# An antibody Fv against a KTSC domain-containing protein

Our target was a KTSC domain-containing protein from Massilia sp. Root418: MGMTKAVLTEAEDVYVDYDYEGVMFRCEAASRSIFRKFYGEAEHPLPIDHTNKLFNDALRFGERSSKEKYDSADCA

Our starting antibody Fv was: VH: EVQLVESGGGLVQPGGSLRLSCAASGFSVGTYVMHWVRQAPGKGLEWVAYIKLSSSSTSYADSVKGRFTISADTSKNTAYLQMNSLRAEDTAVYYCARGKRPGSHIPGYWGQGTLVTVSS VL: DIQMTQSPSSLSASVGDRVTITCRASQSIGHALAWYQQKPGKAPKLLIYSADDLESGVPSRFSGSRSGTDFTLTISSLQPEDFATYYCQQVYPLSGRFTFGQGTKVEIK

Predicted complex (target, then binder):
Amino acid sequence: MGMTKAVLTEAEDVYVDYDYEGVMFRCEAASRSIFRKFYGEAEHPLPIDHTNKLFNDALRFGERSSKEKYDSADCA
Amino acid sequence: EVQLVESGGGLVQPGGSLRLSCAASGFSVGTYVMHWVRQAPGKGLEWVAYIKLSSSSTSYADSVKGRFTISADTSKNTAYLQMNSLRAEDTAVYYCARGKRPGSHIPGYWGQGTLVTVSS
Amino acid sequence: DIQMTQSPSSLSASVGDRVTITCRASQSIGHALAWYQQKPGKAPKLLIYSADDLESGVPSRFSGSRSGTDFTLTISSLQPEDFATYYCQQVYPLSGRFTFGQGTKVEIK
Repeated sequence: MGMTKAVLTEAEDVYVDYDYEGVMFRCEAASRSIFRKFYGEAEHPLPIDHTNKLFNDALRFGERSSKEKYDSADCA
Repeated sequence: EVQLVESGGGLVQPGGSLRLSCAASGFSVGTYVMHWVRQAPGKGLEWVAYIKLSSSSTSYADSVKGRFTISADTSKNTAYLQMNSLRAEDTAVYYCARGKRPGSHIPGYWGQGTLVTVSS
Repeated sequence: DIQMTQSPSSLSASVGDRVTITCRASQSIGHALAWYQQKPGKAPKLLIYSADDLESGVPSRFSGSRSGTDFTLTISSLQPEDFATYYCQQVYPLSGRFTFGQGTKVEIK
């Protein structure tokens, strides 16, 4: 029940939760940028490339999430 | 500094029971995945079980399922492995390991192990 | 369970040699593979996660790669402290169980 890179083309921001690795991703619709946030840490200020392995694993094995869970992503 | 100290190993007869403890410091067992991994003398590593308290998730290797129970107590910051119906093939050094990051299932930090010997 | 077939079981090498150790998964696990080093009498130490990501503090002479279900740990120039036993471990999310390869002992030639 994975996601595909189609999430990068959606009209609104998409949040991805990869609980298995303790990491979330924010796919920003306006900029087409991908940001990474490890549980218990602030969002990393620099975007990642769509070829990032951890992001692609998150699409394959993770779940679509919400802005609310992303903003509070130290619920591990 | 992250530290994991296993205890509770010893000599036990087949069919007996032991409870192993993994005392953690430098982090909370409530936010990290905790593993037990064992190594029989002269043999390779065998994953035994994990517990992830944050998601109320546990898993066991087939070789121990139904006989071993992993648990953790956040007030004592300790993980446990209750081992019942022990067999000779359970003889091993038992390592406790913690996930590399909060939530991660990848074992990143390890204790020094405690020896369990199951022998008549 | 997902079986990890590790090879060789042992090898002899000299300081400065390039050493290659492989693991094959019995099914697709994506990049969900870790490599560990274990010295005698010591606990294992994580070297590589996600197939080719180097753990913090691990020397850059260690590297990992993946081709399908085949995974490789490479030591580009073997050092005296690298004589140890190496294990791969699958950590595939959907398995729920995490199996190790049989180990590879790297010895002084």

The site joined two stretches of the target, Tyr18 to Gly22 and the helical residues from Lys53 to Phe61, with Phe38 and Tyr39 alongside. I'll number each antibody chain sequentially and call the best design so far the parent. Every structure and binding effect here came from a prediction model, so take them as plausible estimates that nobody measured.

## The edges of the site

We began with heavy-chain Ser55Lys, in CDR-H2, where the serine only grazed the target's Asp19. This binder was predicted to hold the target more tightly, and it became the parent. The lysine lay against Asp19, presumably helped by its longer reach and by a positive charge near an acid.

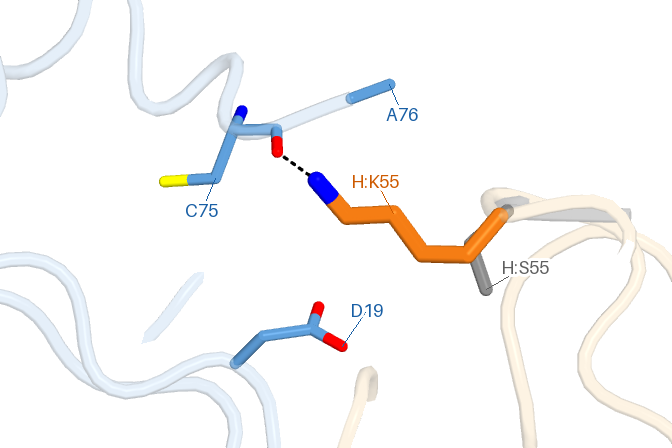
Heavy-chain Ser55Lys is shown with target Asp19, Cys75 and Ala76, with the old side chain gray, the new one orange and the target blue. Only one of the repeated predictions is pictured each time, with dashes for its possible hydrogen bonds; the text counts only contacts that most of the models share.

Round two was light-chain Ala32Phe, in CDR-L1, where the alanine made no lasting contact. Predicted affinity climbed, and we kept the edit. The ring rested on target Asp57 and Phe61, and neighboring light-chain His31 gained a hydrogen bond to Asp57. The larger side chain probably filled unused space.

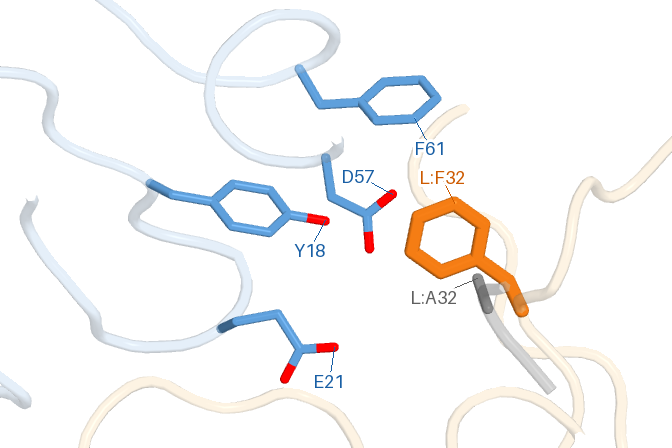
Light-chain Ala32Phe is shown with target Tyr18, Glu21, Asp57 and Phe61.

Next came heavy-chain Gly103Phe, in CDR-H3. The glycine skimmed target Asp19 through Gly22, as well as Tyr39. Honestly, the modelled mutant looked like a big step backward. The ring did reach Tyr39, but I suspect this loop needed glycine's small size or backbone freedom.

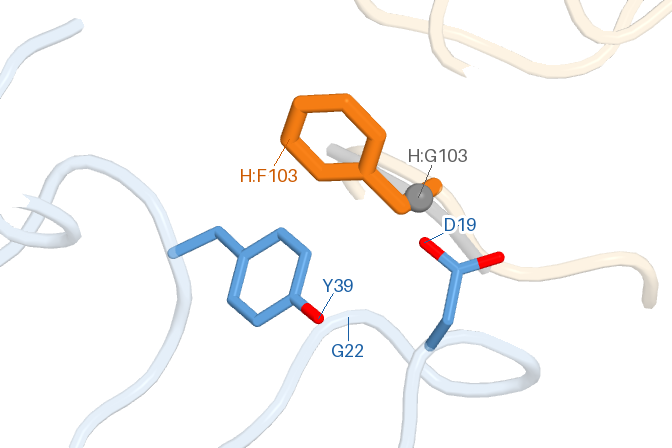
Heavy-chain Gly103Phe is shown with target Asp19, Gly22 and Tyr39.

Round four tried light-chain Gly30Leu, at a CDR-L1 position with no consistent target contact. The computed effect on binding was about nil, so the parent stayed. Leucine leaned on target Arg60 and Phe61, while light-chain Tyr92 lost a hydrogen bond to Arg60. Perhaps the gain and loss cancelled.

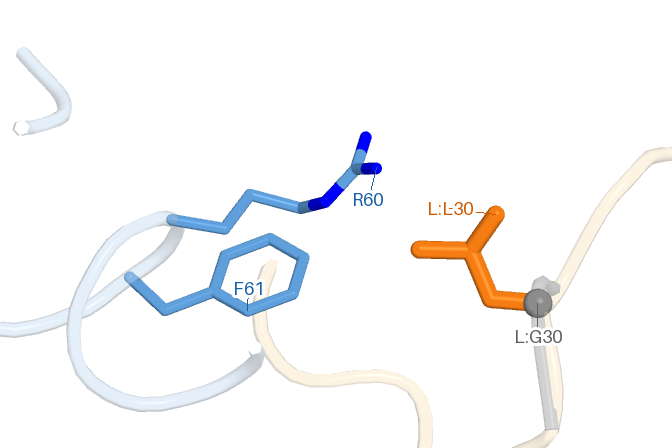
Light-chain Gly30Leu is shown with target Arg60 and Phe61.

## The CDR3 loops and their surroundings

Then came light-chain Pro93Glu, in CDR-L3, where the proline sat against target Tyr20 and Phe61. Following this edit, the predicted complex was far less stable. Glutamate kept those contacts and hydrogen-bonded to target Tyr18, and light-chain Phe32 reached Tyr20. But light-chain Tyr92 lost its hold on target Arg60 and Phe61. Proline's rigidity may have shaped the loop, and a charge likely suited this aromatic patch poorly.

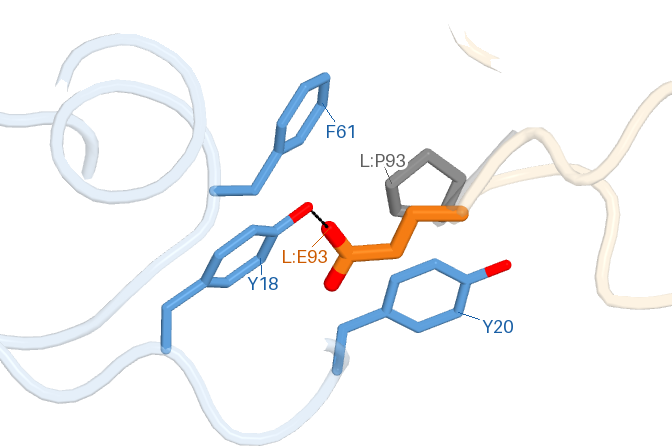
Light-chain Pro93Glu is shown with target Tyr18, Tyr20 and Phe61.

Round six combined heavy-chain Arg101Gly with light-chain Asp52Leu and Pro93Leu. Arg101, in CDR-H3, had made a salt bridge to target Glu21, hydrogen-bonded to its backbone and touched Phe38. Asp52, in CDR-L2, had paired with target Lys53, and Pro93 had met Tyr20 and Phe61. This variant was predicted to bind far more loosely, and the model could not place it reliably. Losing the salt bridges and the proline together was a plausible cause, though we couldn't divide the blame.

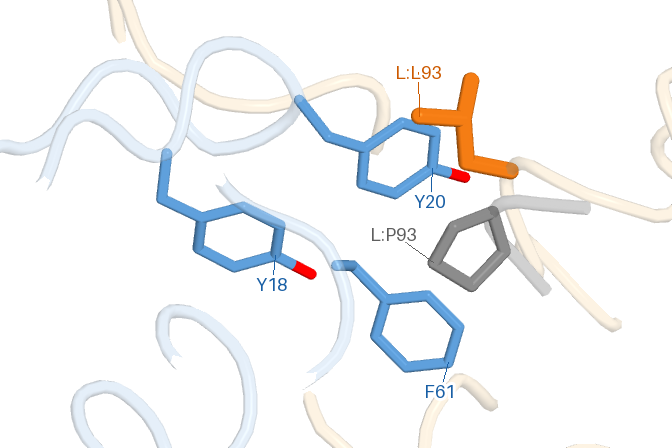
Light-chain Pro93Leu, laid onto the parent's pose, is shown with target Tyr18, Tyr20 and Phe61.

Heavy-chain Ser104Ala changed a CDR-H3 serine that both touched and hydrogen-bonded to target Glu21. Predicted affinity was preserved, and we stayed with the parent. Alanine still sat against Glu21, which suggested the hydroxyl was dispensable.

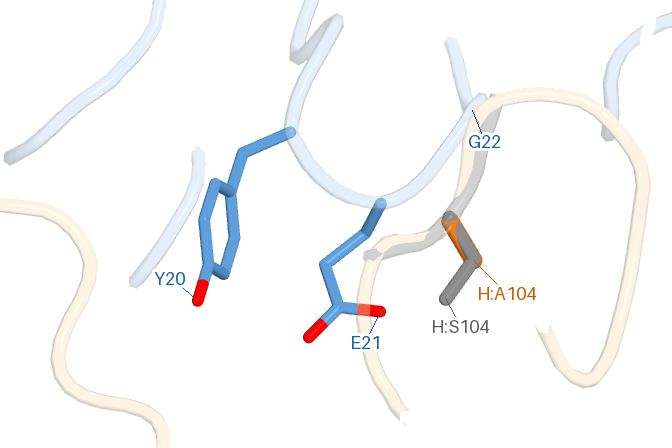
Heavy-chain Ser104Ala is shown with target Tyr20, Glu21 and Gly22.

## The face around the target's Asp57 and Phe61

Round eight was light-chain Phe32His, replacing the ring that lay on target Asp57 and Phe61. In the model, this looked like a wash, so phenylalanine stayed. Histidine kept both contacts and hydrogen-bonded to Asp57, while heavy-chain Thr31 picked up target Ala76. A flat ring seemed to be what mattered, whether polar or not.

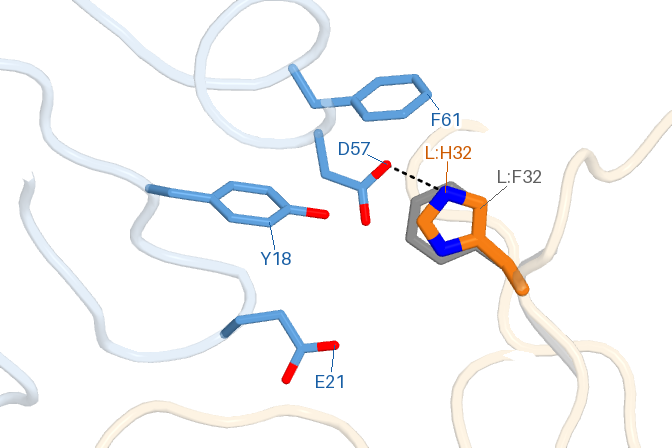
Light-chain Phe32His is shown with target Tyr18, Glu21, Asp57 and Phe61.

Round nine joined heavy-chain Tyr32Asn, in CDR-H1, with light-chain Gly30Leu and Val91Leu. Neither Tyr32 nor Gly30 had engaged the target steadily, and Val91, in CDR-L3, had hydrogen-bonded through its backbone to target Tyr20. The predicted effect on binding was favorable, and all three edits entered the parent.

Asn32 still made no regular contact, and Leu91 kept the backbone bond. Leu30 again met target Arg60 and Phe61 at the cost of light-chain Tyr92's bond to Arg60. Since Gly30Leu alone had been neutral, the contacts didn't explain the gain, and no single edit could take credit.

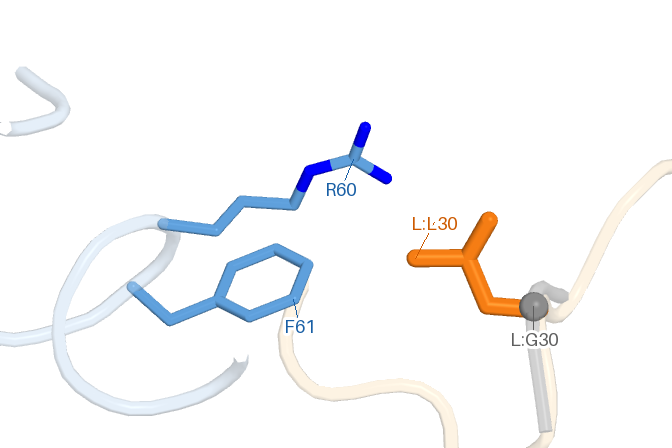
Light-chain Gly30Leu is shown with target Arg60 and Phe61.

We moved to light-chain Leu94Thr, in CDR-L3, where the leucine touched target Phe61. The modelled complex was about equally stable, and the parent stood. Threonine also reached Phe61, so a smaller, more polar side chain apparently sufficed.

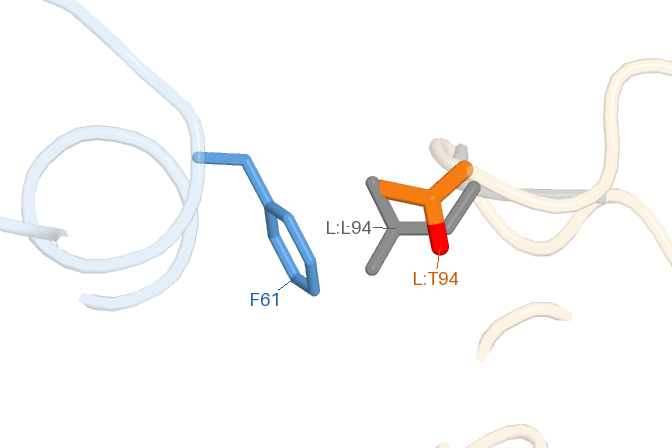
Light-chain Leu94Thr is shown with target Phe61.

Round eleven made light-chain Leu30Arg, Phe32Leu and Pro93Lys together. All three old residues had touched target Phe61, with Leu30 also on Arg60, Phe32 on Asp57 and Pro93 on Tyr20. This binder was expected to grip far more loosely, and no trustworthy pose emerged. Removing the ring and proline while adding positive charges near Arg60 may have spoiled the patch, but the effects couldn't be separated.

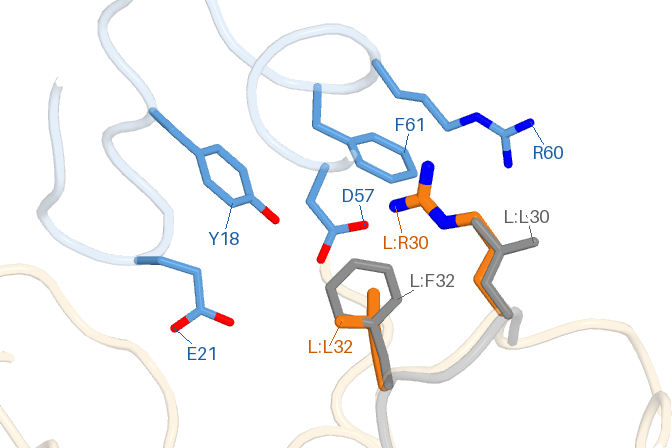
Light-chain Leu30Arg and Phe32Leu, laid onto the parent's pose, are shown with target Tyr18, Glu21, Asp57, Arg60 and Phe61.

Next was light-chain His31Tyr. The histidine had lain against target Lys53 and Asp57, hydrogen-bonding to the latter. Predicted affinity slipped, so we kept histidine. Tyrosine retained only Lys53, probably because its longer side chain could not present a donor to Asp57.

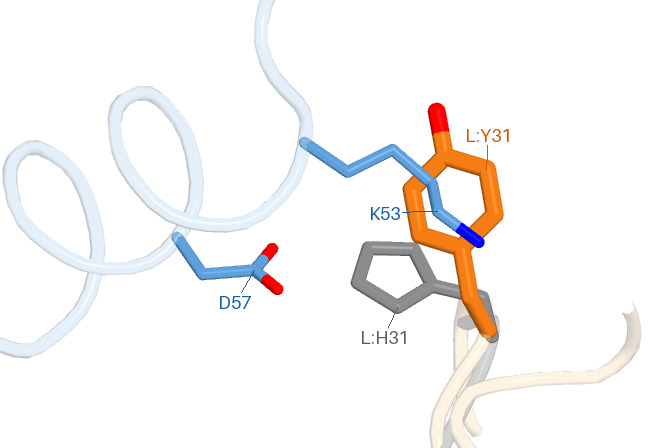
Light-chain His31Tyr is shown with target Lys53 and Asp57.

## Around the target's acidic residues

Round thirteen combined heavy-chain Lys55Tyr and Arg101Glu with light-chain His31Asp. Lys55 had touched target Asp19, Arg101 had held Glu21 and Phe38, and His31 had met Lys53 and Asp57. Frankly, the prediction looked like a major setback, and it gave no dependable pose. Each edit removed a basic or hydrogen-donating partner from a target acid, and two substituted another acid. Repulsion was a reasonable guess for the set as a whole.

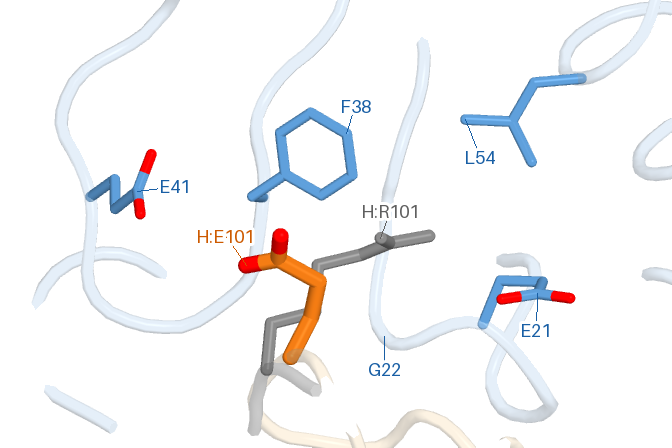
Heavy-chain Arg101Glu is shown with target Glu21, Gly22, Phe38, Glu41 and Leu54.

Heavy-chain Pro102Ala altered a CDR-H3 proline that only brushed target Glu21, Gly22 and Tyr39. The computed effect on binding was negligible, and the parent stayed. Alanine brushed the same residues, so this proline's ring seemed to contribute little.

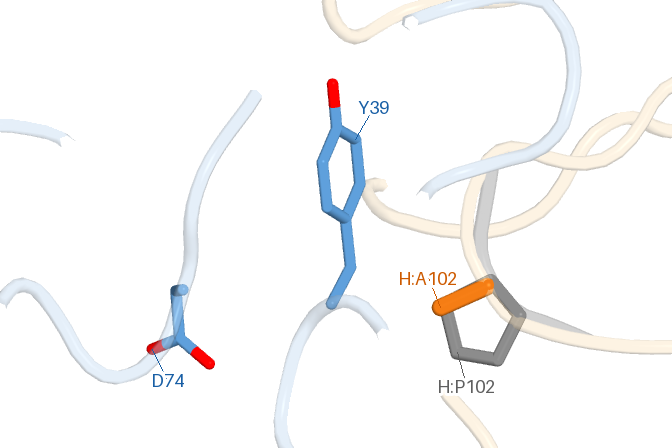
Heavy-chain Pro102Ala is shown with target Tyr39 and Asp74.

Round fifteen was light-chain Phe32Arg, again replacing the ring on target Asp57 and Phe61. The predicted complex was less stable, and we kept phenylalanine. Arginine formed salt bridges with target Glu21 and Asp57 but gave up Phe61. Ring packing, which phenylalanine and histidine both supplied, was apparently worth more than those charge pairs.

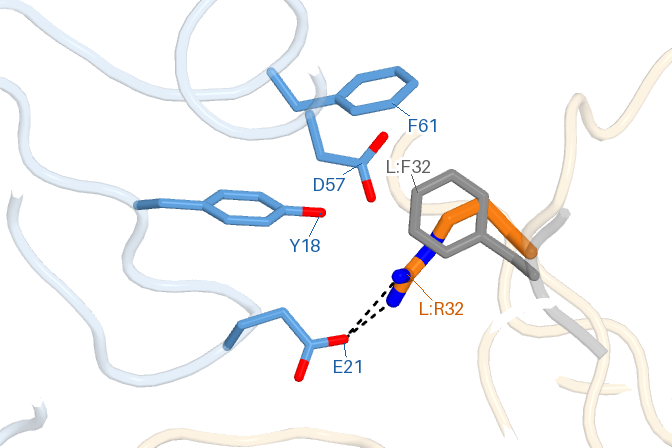
Light-chain Phe32Arg is shown with target Tyr18, Glu21, Asp57 and Phe61.

## The whole interface

The best design was the one from round nine, carrying heavy-chain Tyr32Asn and Ser55Lys with light-chain Gly30Leu, Ala32Phe and Val91Leu. It was predicted to bind far better than the start, with a confidently modelled interface.

Its sequence was: VH: EVQLVESGGGLVQPGGSLRLSCAASGFSVGTNVMHWVRQAPGKGLEWVAYIKLSKSSTSYADSVKGRFTISADTSKNTAYLQMNSLRAEDTAVYYCARGKRPGSHIPGYWGQGTLVTVSS VL: DIQMTQSPSSLSASVGDRVTITCRASQSILHFLAWYQQKPGKAPKLLIYSADDLESGVPSRFSGSRSGTDFTLTISSLQPEDFATYYCQQLYPLSGRFTFGQGTKVEIK

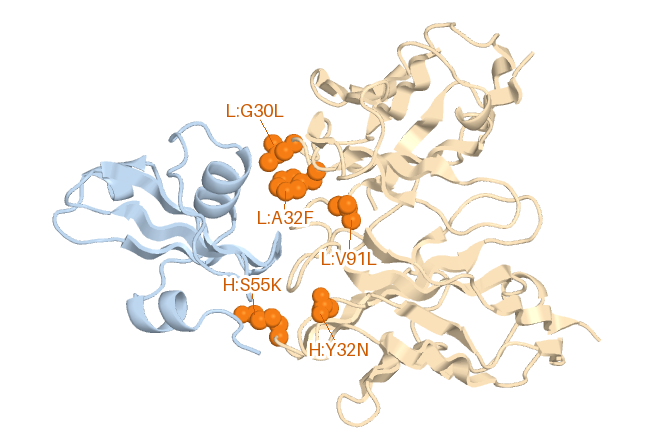
The final complex is shown with the target pale blue, the binder pale orange and the side chains that differ from the start as orange spheres.

So what did this target want? The predictions favored positive partners for its acids: heavy-chain Lys52 and Lys55 at Asp19, and heavy-chain Arg101 at Glu21. Its Lys53 paired with light-chain Asp52 and Asp53. Its Tyr20 was held by heavy-chain His105 and light-chain Leu91, Pro93 and Phe98. Of these, only positions 55 and 93 were tested singly.

At the target's Asp57 and Phe61, the predictions favored light-chain His31, a flat ring at 32 and proline at 93. They tolerated alanine at heavy-chain 102 or 104 and threonine at light-chain 94. They argued against bulk at heavy-chain Gly103, against stripping out several charge partners at once, and against replacing the ring or proline on Phe61 with a charged side chain, even one that made new polar bonds.